Changing a nanobody against a caspase-1-A-like protein

The target was the caspase-1-A-like protein from Acipenseroidei, or possibly one domain of it.

Target sequence: MYLFSHAVFFSVCRSSQPPVQRLMAMRKDFIEGVNVSVIGSLLDDLLQIRVLNDSEVEAVKQGETCTSAKARNLIDMVRKKGSEASKALLSKLEKRDPMFYKSLETV

Starting nanobody, numbered sequentially along the chain: QVQLAETGGGLVQPGGARTLSCAASESILGFSLMGWYRQAPGKPRELVAEITSDGYRTYGDSLKGRFTISRDNAANTVNLQMNNLAPEDTALYYCNAVLWEEDGPLDYWGQGTQVTVSS

Modelled complex:
Amino acid sequence: MYLFSHAVFFSVCRSSQPPVQRLMAMRKDFIEGVNVSVIGSLLDDLLQIRVLNDSEVEAVKQGETCTSAKARNLIDMVRKKGSEASKALLSKLEKRDPMFYKSLETV
Amino acid sequence: QVQLAETGGGLVQPGGARTLSCAASESILGFSLMGWYRQAPGKPRELVAEITSDGYRTYGDSLKGRFTISRDNAANTVNLQMNNLAPEDTALYYCNAVLWEEDGPLDYWGQGTQVTVSS
Repeated sequence: MYLFSHAVFFSVCRSSQPPVQRLMAMRKDFIEGVNVSVIGSLLDDLLQIRVLNDSEVEAVKQGETCTSAKARNLIDMVRKKGSEASKALLSKLEKRDPMFYKSLETV
Repeated sequence: QVQLAETGGGLVQPGGARTLSCAASESILGFSLMGWYRQAPGKPRELVAEITSDGYRTYGDSLKGRFTISRDNAANTVNLQMNNLAPEDTALYYCNAVLWEEDGPLDYWGQGTQVTVSS
């Protein structure tokens, strides 16, 4: 196992962590890689199940103009809501963009 | 069948304080989200406060930080502390409990408790 070439730290196994820690571990890659259509779909999914309310969805849509700012707002808002909300985002992301989700799980 | 029972309503003077309590027939830790809504006559029901199973709190925009939601695990209640009450806070206050399910939420509602702020 290459400590330097892979930047592999045994403490960064995302799939074995609780949902809040999983979101925190993938935060940078999510913000940089998610596309705007997936953000829209995630907002719809999370609103439908009431993880987010209407004001929160509008804050993501209208808070910043660029995709990375919207992604940052979304993942941070859900992460702060706790484990069950974080698990819901992970589940919806896997359904909406499974290849991107898989890339976030590969460390 | 889940049942929610609100207590603590009544008549209060302007500037006064009130604590509403919501008791649940099942453990409050079993719900994804619990909260308080209110409805004044002729107006839509609006969010007052909600708390997730992990303790994250969200408040309605119109409340100006005067209200605080909390859980009392020993009493199995979700409580709403309301401070500096004004006549516009007069409403029927409902307890809500939600389970986040894959295909949509399961919602449970109390019958409501009236809070009346004298003018």

Every structure and every effect on binding described here was computed rather than measured.

The first step made D107G in the starting design, our initial template, and the binder showed a large loss in predicted affinity. Asp107, in the binder's CDR3 loop, had formed a salt bridge with the target's Arg50. Glycine has no side chain to pair with that positive charge, which may be why the variant could not be placed reliably on the target.

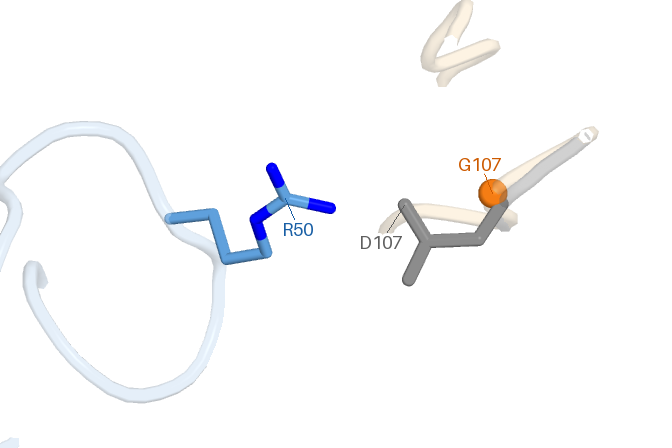
D107G laid onto the template's pose near target Arg50, with the old side chain in gray, the new residue in orange and target residues in blue. Here and below, any dashes link polar atoms that lie close in one sampled model; the text follows the consensus of the predictions, so the two can differ.

The second step combined L33Y and T52N, and was predicted to be strongly unfavorable. In the binder, Leu33 of CDR1 had only grazed target Arg50, while Thr52 of CDR2 had rested against target Lys81 and hydrogen-bonded to its backbone. No convincing complex emerged, and the effect of the bulky tyrosine could not be separated from that of the more polar asparagine.

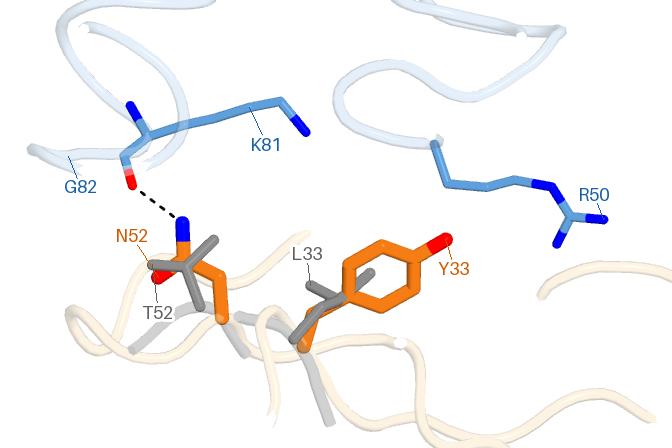
L33Y and T52N with target Arg50, Lys81 and Gly82.

Predicted affinity after W100F stood above that of the template. Trp100 in CDR3 had lain against the target's Arg50, Val51, Glu84 and Ala85, with a hydrogen bond to the Arg50 backbone. Phenylalanine gave up that bond but kept the packing, while binder Ser32 gained packing against target Glu84, and binder Val98 against Arg50. The smaller ring may have let its neighbors settle closer. W100F joined the template.

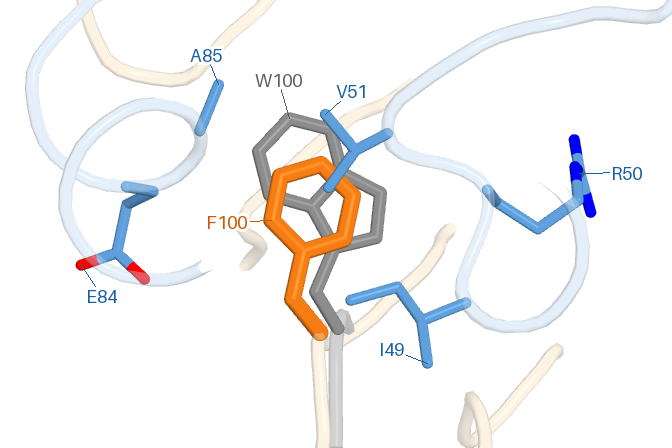
W100F with target Arg50, Val51, Glu84 and Ala85.

After T58N, the binder showed a steep loss in computed affinity. Thr58 in CDR2 had only brushed the target's Asn53, Glu56 and Lys81, yet the variant had no dependable binding position. Such light contacts did not explain the result.

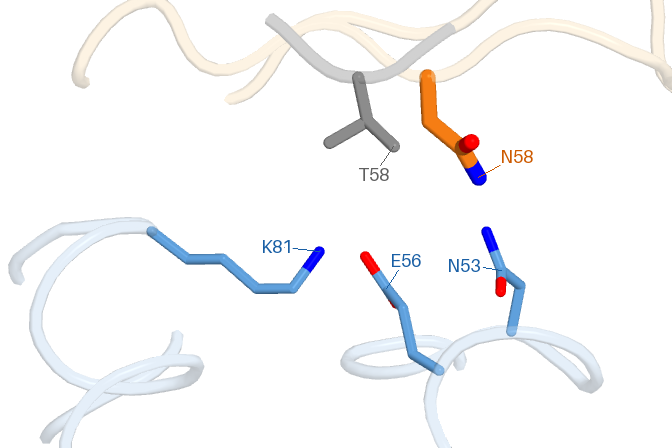
T58N with target Asn53, Glu56 and Lys81.

E101G was modelled as highly unfavorable. Glu101 in CDR3 had scarcely reached target Ile49, so lost contact hardly accounted for the variant's uncertain placement. Glycine makes a backbone more flexible, and it may have loosened the loop that presented the binder's Phe100.

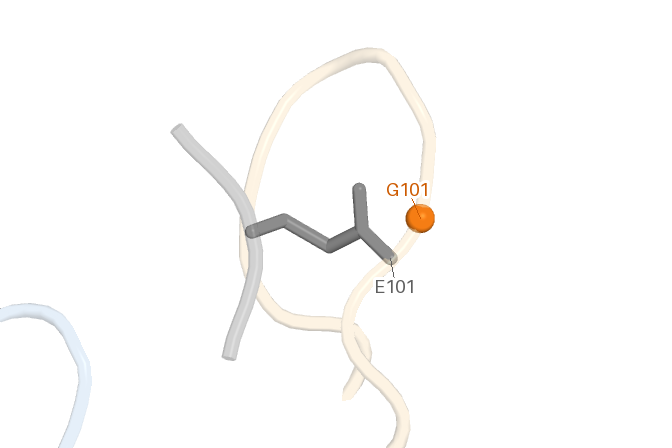
E101G laid onto the template's pose, with no target residue near enough to draw.

Expected affinity after P105V fell far below the template's. Pro105 in CDR3 had nestled against the target's Gln48, Ile49 and Arg50, and the valine variant gave no trustworthy complex. Valine is also nonpolar, but its side chain branches right beside the backbone, a shape that perhaps fitted this surface poorly.

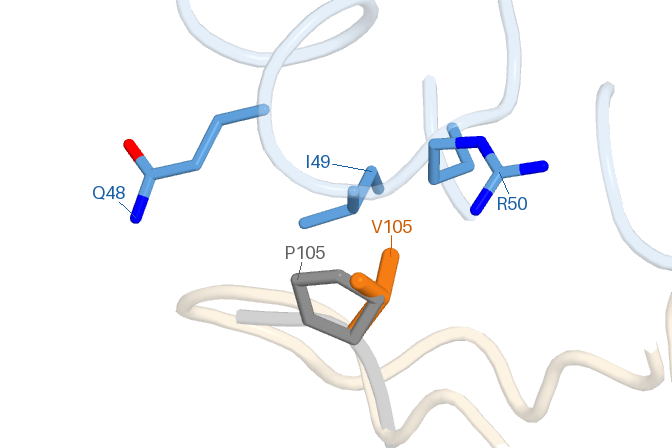
P105V laid onto the template's pose beside target Gln48, Ile49 and Arg50.

With F100I, the binder showed a large predicted loss in affinity. Its Phe100 ring had covered the target's Arg50, Val51, Glu84 and Ala85, whereas the isoleucine variant had no clear way to sit. The patch seemed to prefer a flat aromatic face to a branched hydrocarbon.

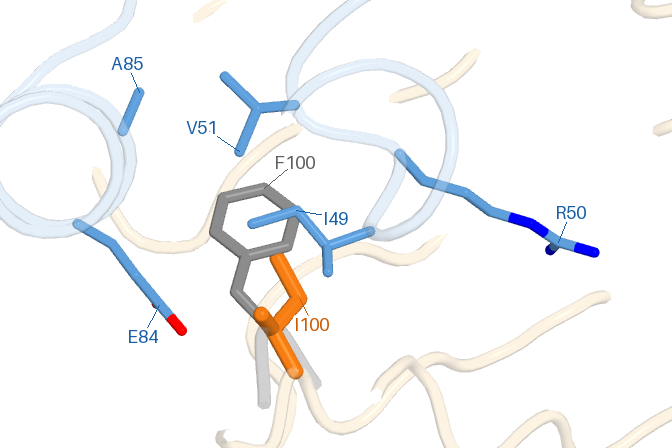
F100I with target Arg50, Val51, Glu84 and Ala85.

The pairing of D54E and P105S was computed to be unfavorable. In CDR2, Glu54 preserved the aspartate's contact with target Gly82 and its hydrogen bonds to target Ser83, and added packing there. In CDR3, Ser105 stayed against target Ile49 but let go of Gln48 and Arg50. Binder Ser32 and Phe100 also lost packing with target Glu84 and Ala85, respectively. Looser packing was a plausible cause, though neither change was tested alone.

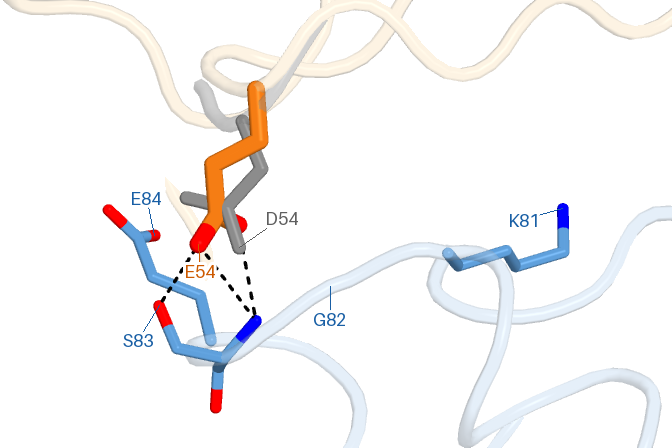
D54E with target Lys81, Gly82, Ser83 and Glu84.

Modelled affinity after S53F and T58N together stood far below that of the template. Both CDR2 residues had made only glancing contacts, Ser53 with target Glu84 and Thr58 with target Asn53, Glu56 and Lys81, and the new complex was too uncertain to interpret. T58N had already done similar harm alone, so this step revealed little about Phe53.

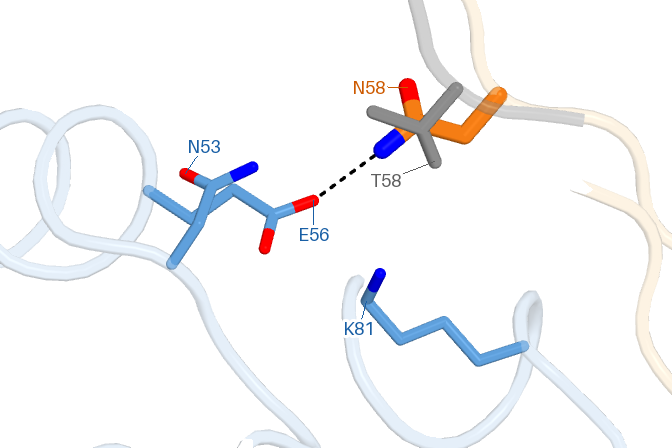
T58N in the double variant, with target Asn53, Glu56 and Lys81.

After L33K and G104S, the binder showed a gain in predicted affinity. Where its Leu33 had hardly met target Arg50, Lys33 lay against that residue and hydrogen-bonded to its backbone. Lysine's long, flexible chain can deliver a hydrogen-bond donor to a backbone carbonyl, even on a residue of like charge. Ser104 in CDR3 only skimmed target Ile49, as glycine had, and binder Asp61 lost a hydrogen bond to target Ser55. The contacts pointed toward Lys33, but the step did not isolate it. Both changes were carried forward.

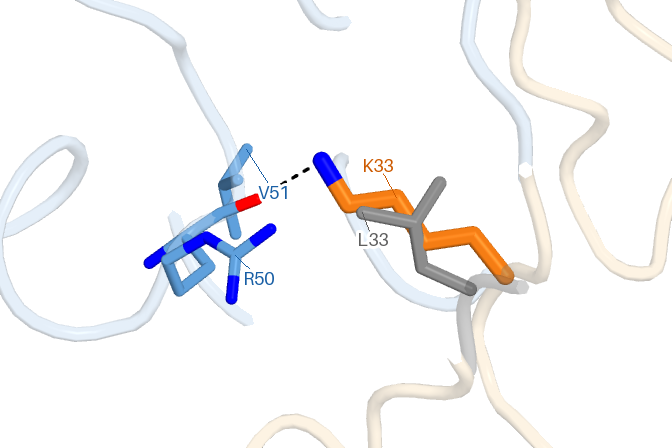
L33K with target Arg50 and Val51.

Y56F was predicted to be very unfavorable. Tyr56 in CDR2 had leaned on the target's Lys80 and Lys81, and without its hydroxyl the binder could not be positioned with confidence. The contacts left this unexplained, since no hydrogen bond from that hydroxyl to the target had appeared.

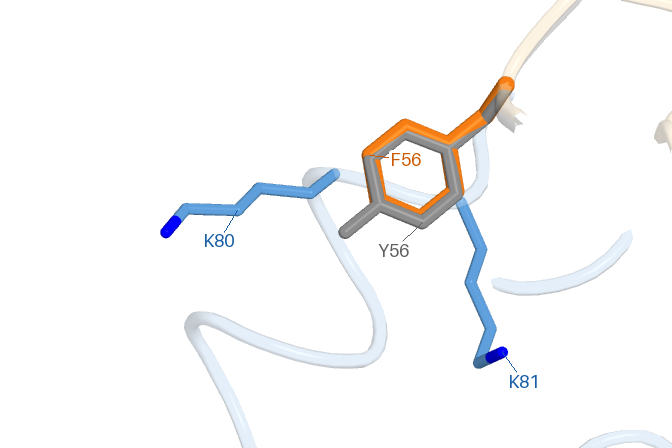
Y56F laid onto the template's pose beside target Lys80 and Lys81.

Computed affinity after P105A rose above the template's. The binder's Ala105 packed against target Ile49 and Arg50, just as proline did in this template, although binder Asn96 lost its hydrogen bond to Arg50. No new contact explained the gain. Taken with the valine and serine variants, it suggested a preference for a compact, nonpolar residue here. P105A entered the template.

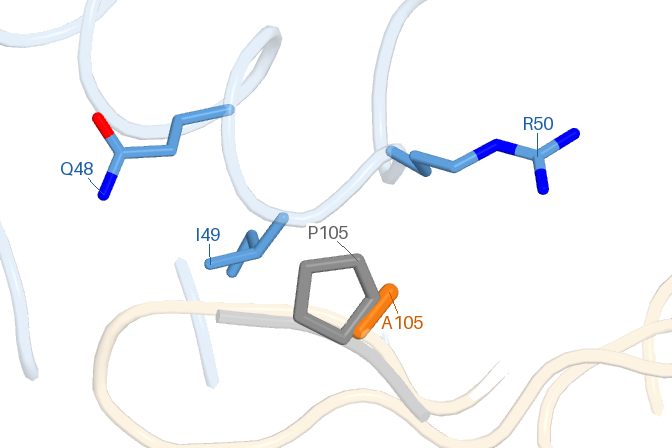
P105A with target Gln48, Ile49 and Arg50.

With T58A and E102Q, the binder lost predicted affinity. Ala58 in CDR2 retained only a faint contact with target Glu56. Gln102 in CDR3 kept its backbone hydrogen bond to target Lys92, and binder Glu50 gained a salt bridge to target Lys81. Removing a negative charge near Lys92 might have been costly, but so might replacing Thr58.

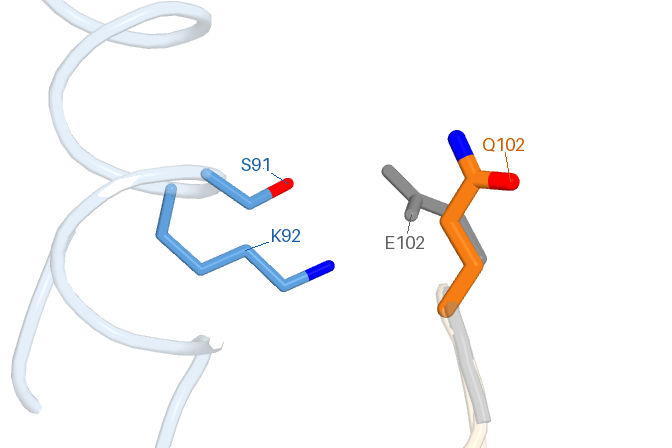
E102Q with target Ser91 and Lys92.

T52S came out as unfavorable in the prediction. The binder's Ser52 still hydrogen-bonded to the backbone of target Lys81 but no longer packed against that residue, and a salt bridge between binder Asp103 and target Lys95 disappeared. Serine is threonine without its methyl group, so that small nonpolar contact probably mattered.

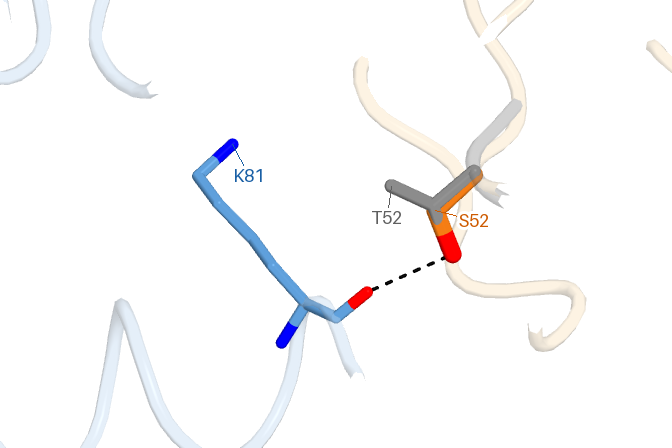
T52S with target Lys81.

Expected affinity after F100L stood far below that of the template. The binder's Leu100 met target Ile49 instead of the Arg50, Val51 and Glu84 that phenylalanine had covered. Binder Lys33 gained packing against Arg50, while binder Asp107 lost it. As with isoleucine, being hydrophobic was apparently not enough to replace the ring.

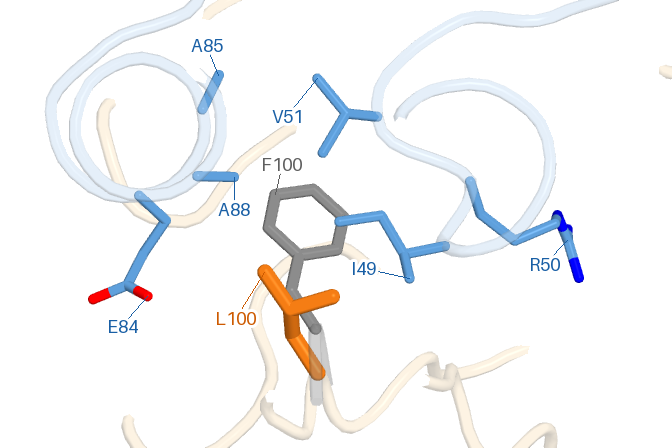
F100L with target Ile49, Arg50, Val51 and Glu84.

After S32A and Y56F, the binder showed a loss in modelled affinity. Ser32 in CDR1 had rested on target Glu84, whereas alanine made no lasting contact. Binder Phe56 stayed against target Lys80 and Lys81, and binder Asn96 regained its hydrogen bond to target Arg50. The loss was milder than with Y56F alone, but the template had since acquired P105A, so the difference could not be credited to S32A.

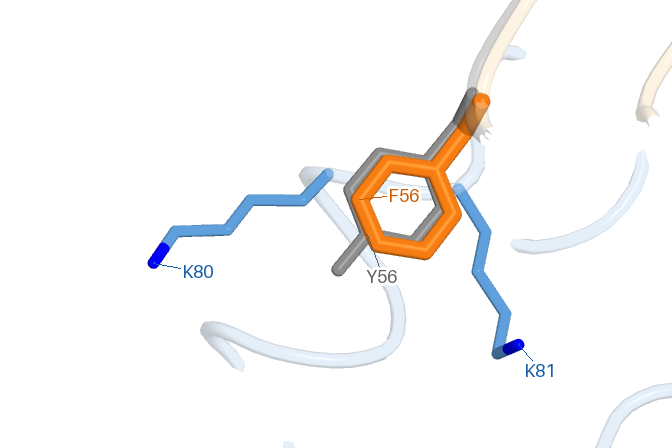
Y56F in the double variant, with target Lys80 and Lys81.

The best design overall carried L33K, W100F, G104S and P105A. It was predicted to bind far better than the starting nanobody, with moderate confidence in its modelled interface.

Final sequence: QVQLAETGGGLVQPGGARTLSCAASESILGFSKMGWYRQAPGKPRELVAEITSDGYRTYGDSLKGRFTISRDNAANTVNLQMNNLAPEDTALYYCNAVLFEEDSALDYWGQGTQVTVSS

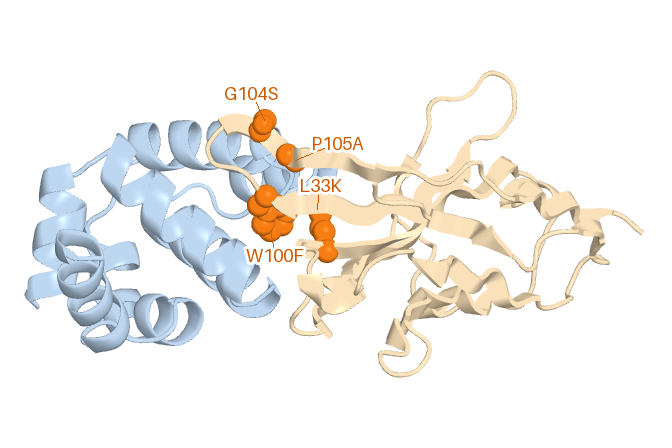
The final complex, with the target in pale blue, the binder in pale orange and the side chains changed from the start as orange spheres.

The predictions favored a binder that surrounded the target's Arg50. On the binder's side, that meant an acidic Asp107 for the salt bridge, hydrogen bonds from Lys33 and the framework's Tyr37, and nonpolar packing from Val98, Phe100 and Ala105. Position 100 did best with an aromatic ring, phenylalanine ahead of tryptophan, and position 105 with a small alanine.

Along the target's stretch from Lys80 to Glu84, the favored binder kept Tyr56 against the lysines, Thr52 for both hydrogen bonding and packing, Asp54 for hydrogen bonds to Ser83, and a small, polar Ser32 beside Glu84. At the target's Lys92 and Lys95, binder Asp103 supplied salt bridges and Glu102 a backbone hydrogen bond to Lys92.

The predictions argued against giving the binder leucine or isoleucine at 100, valine at 105 or glycine at 101 or 107, and against removing the methyl of Thr52 or the hydroxyl of Tyr56. They also disfavored asparagine at 58, a reminder that a residue with little target contact was not necessarily free to change.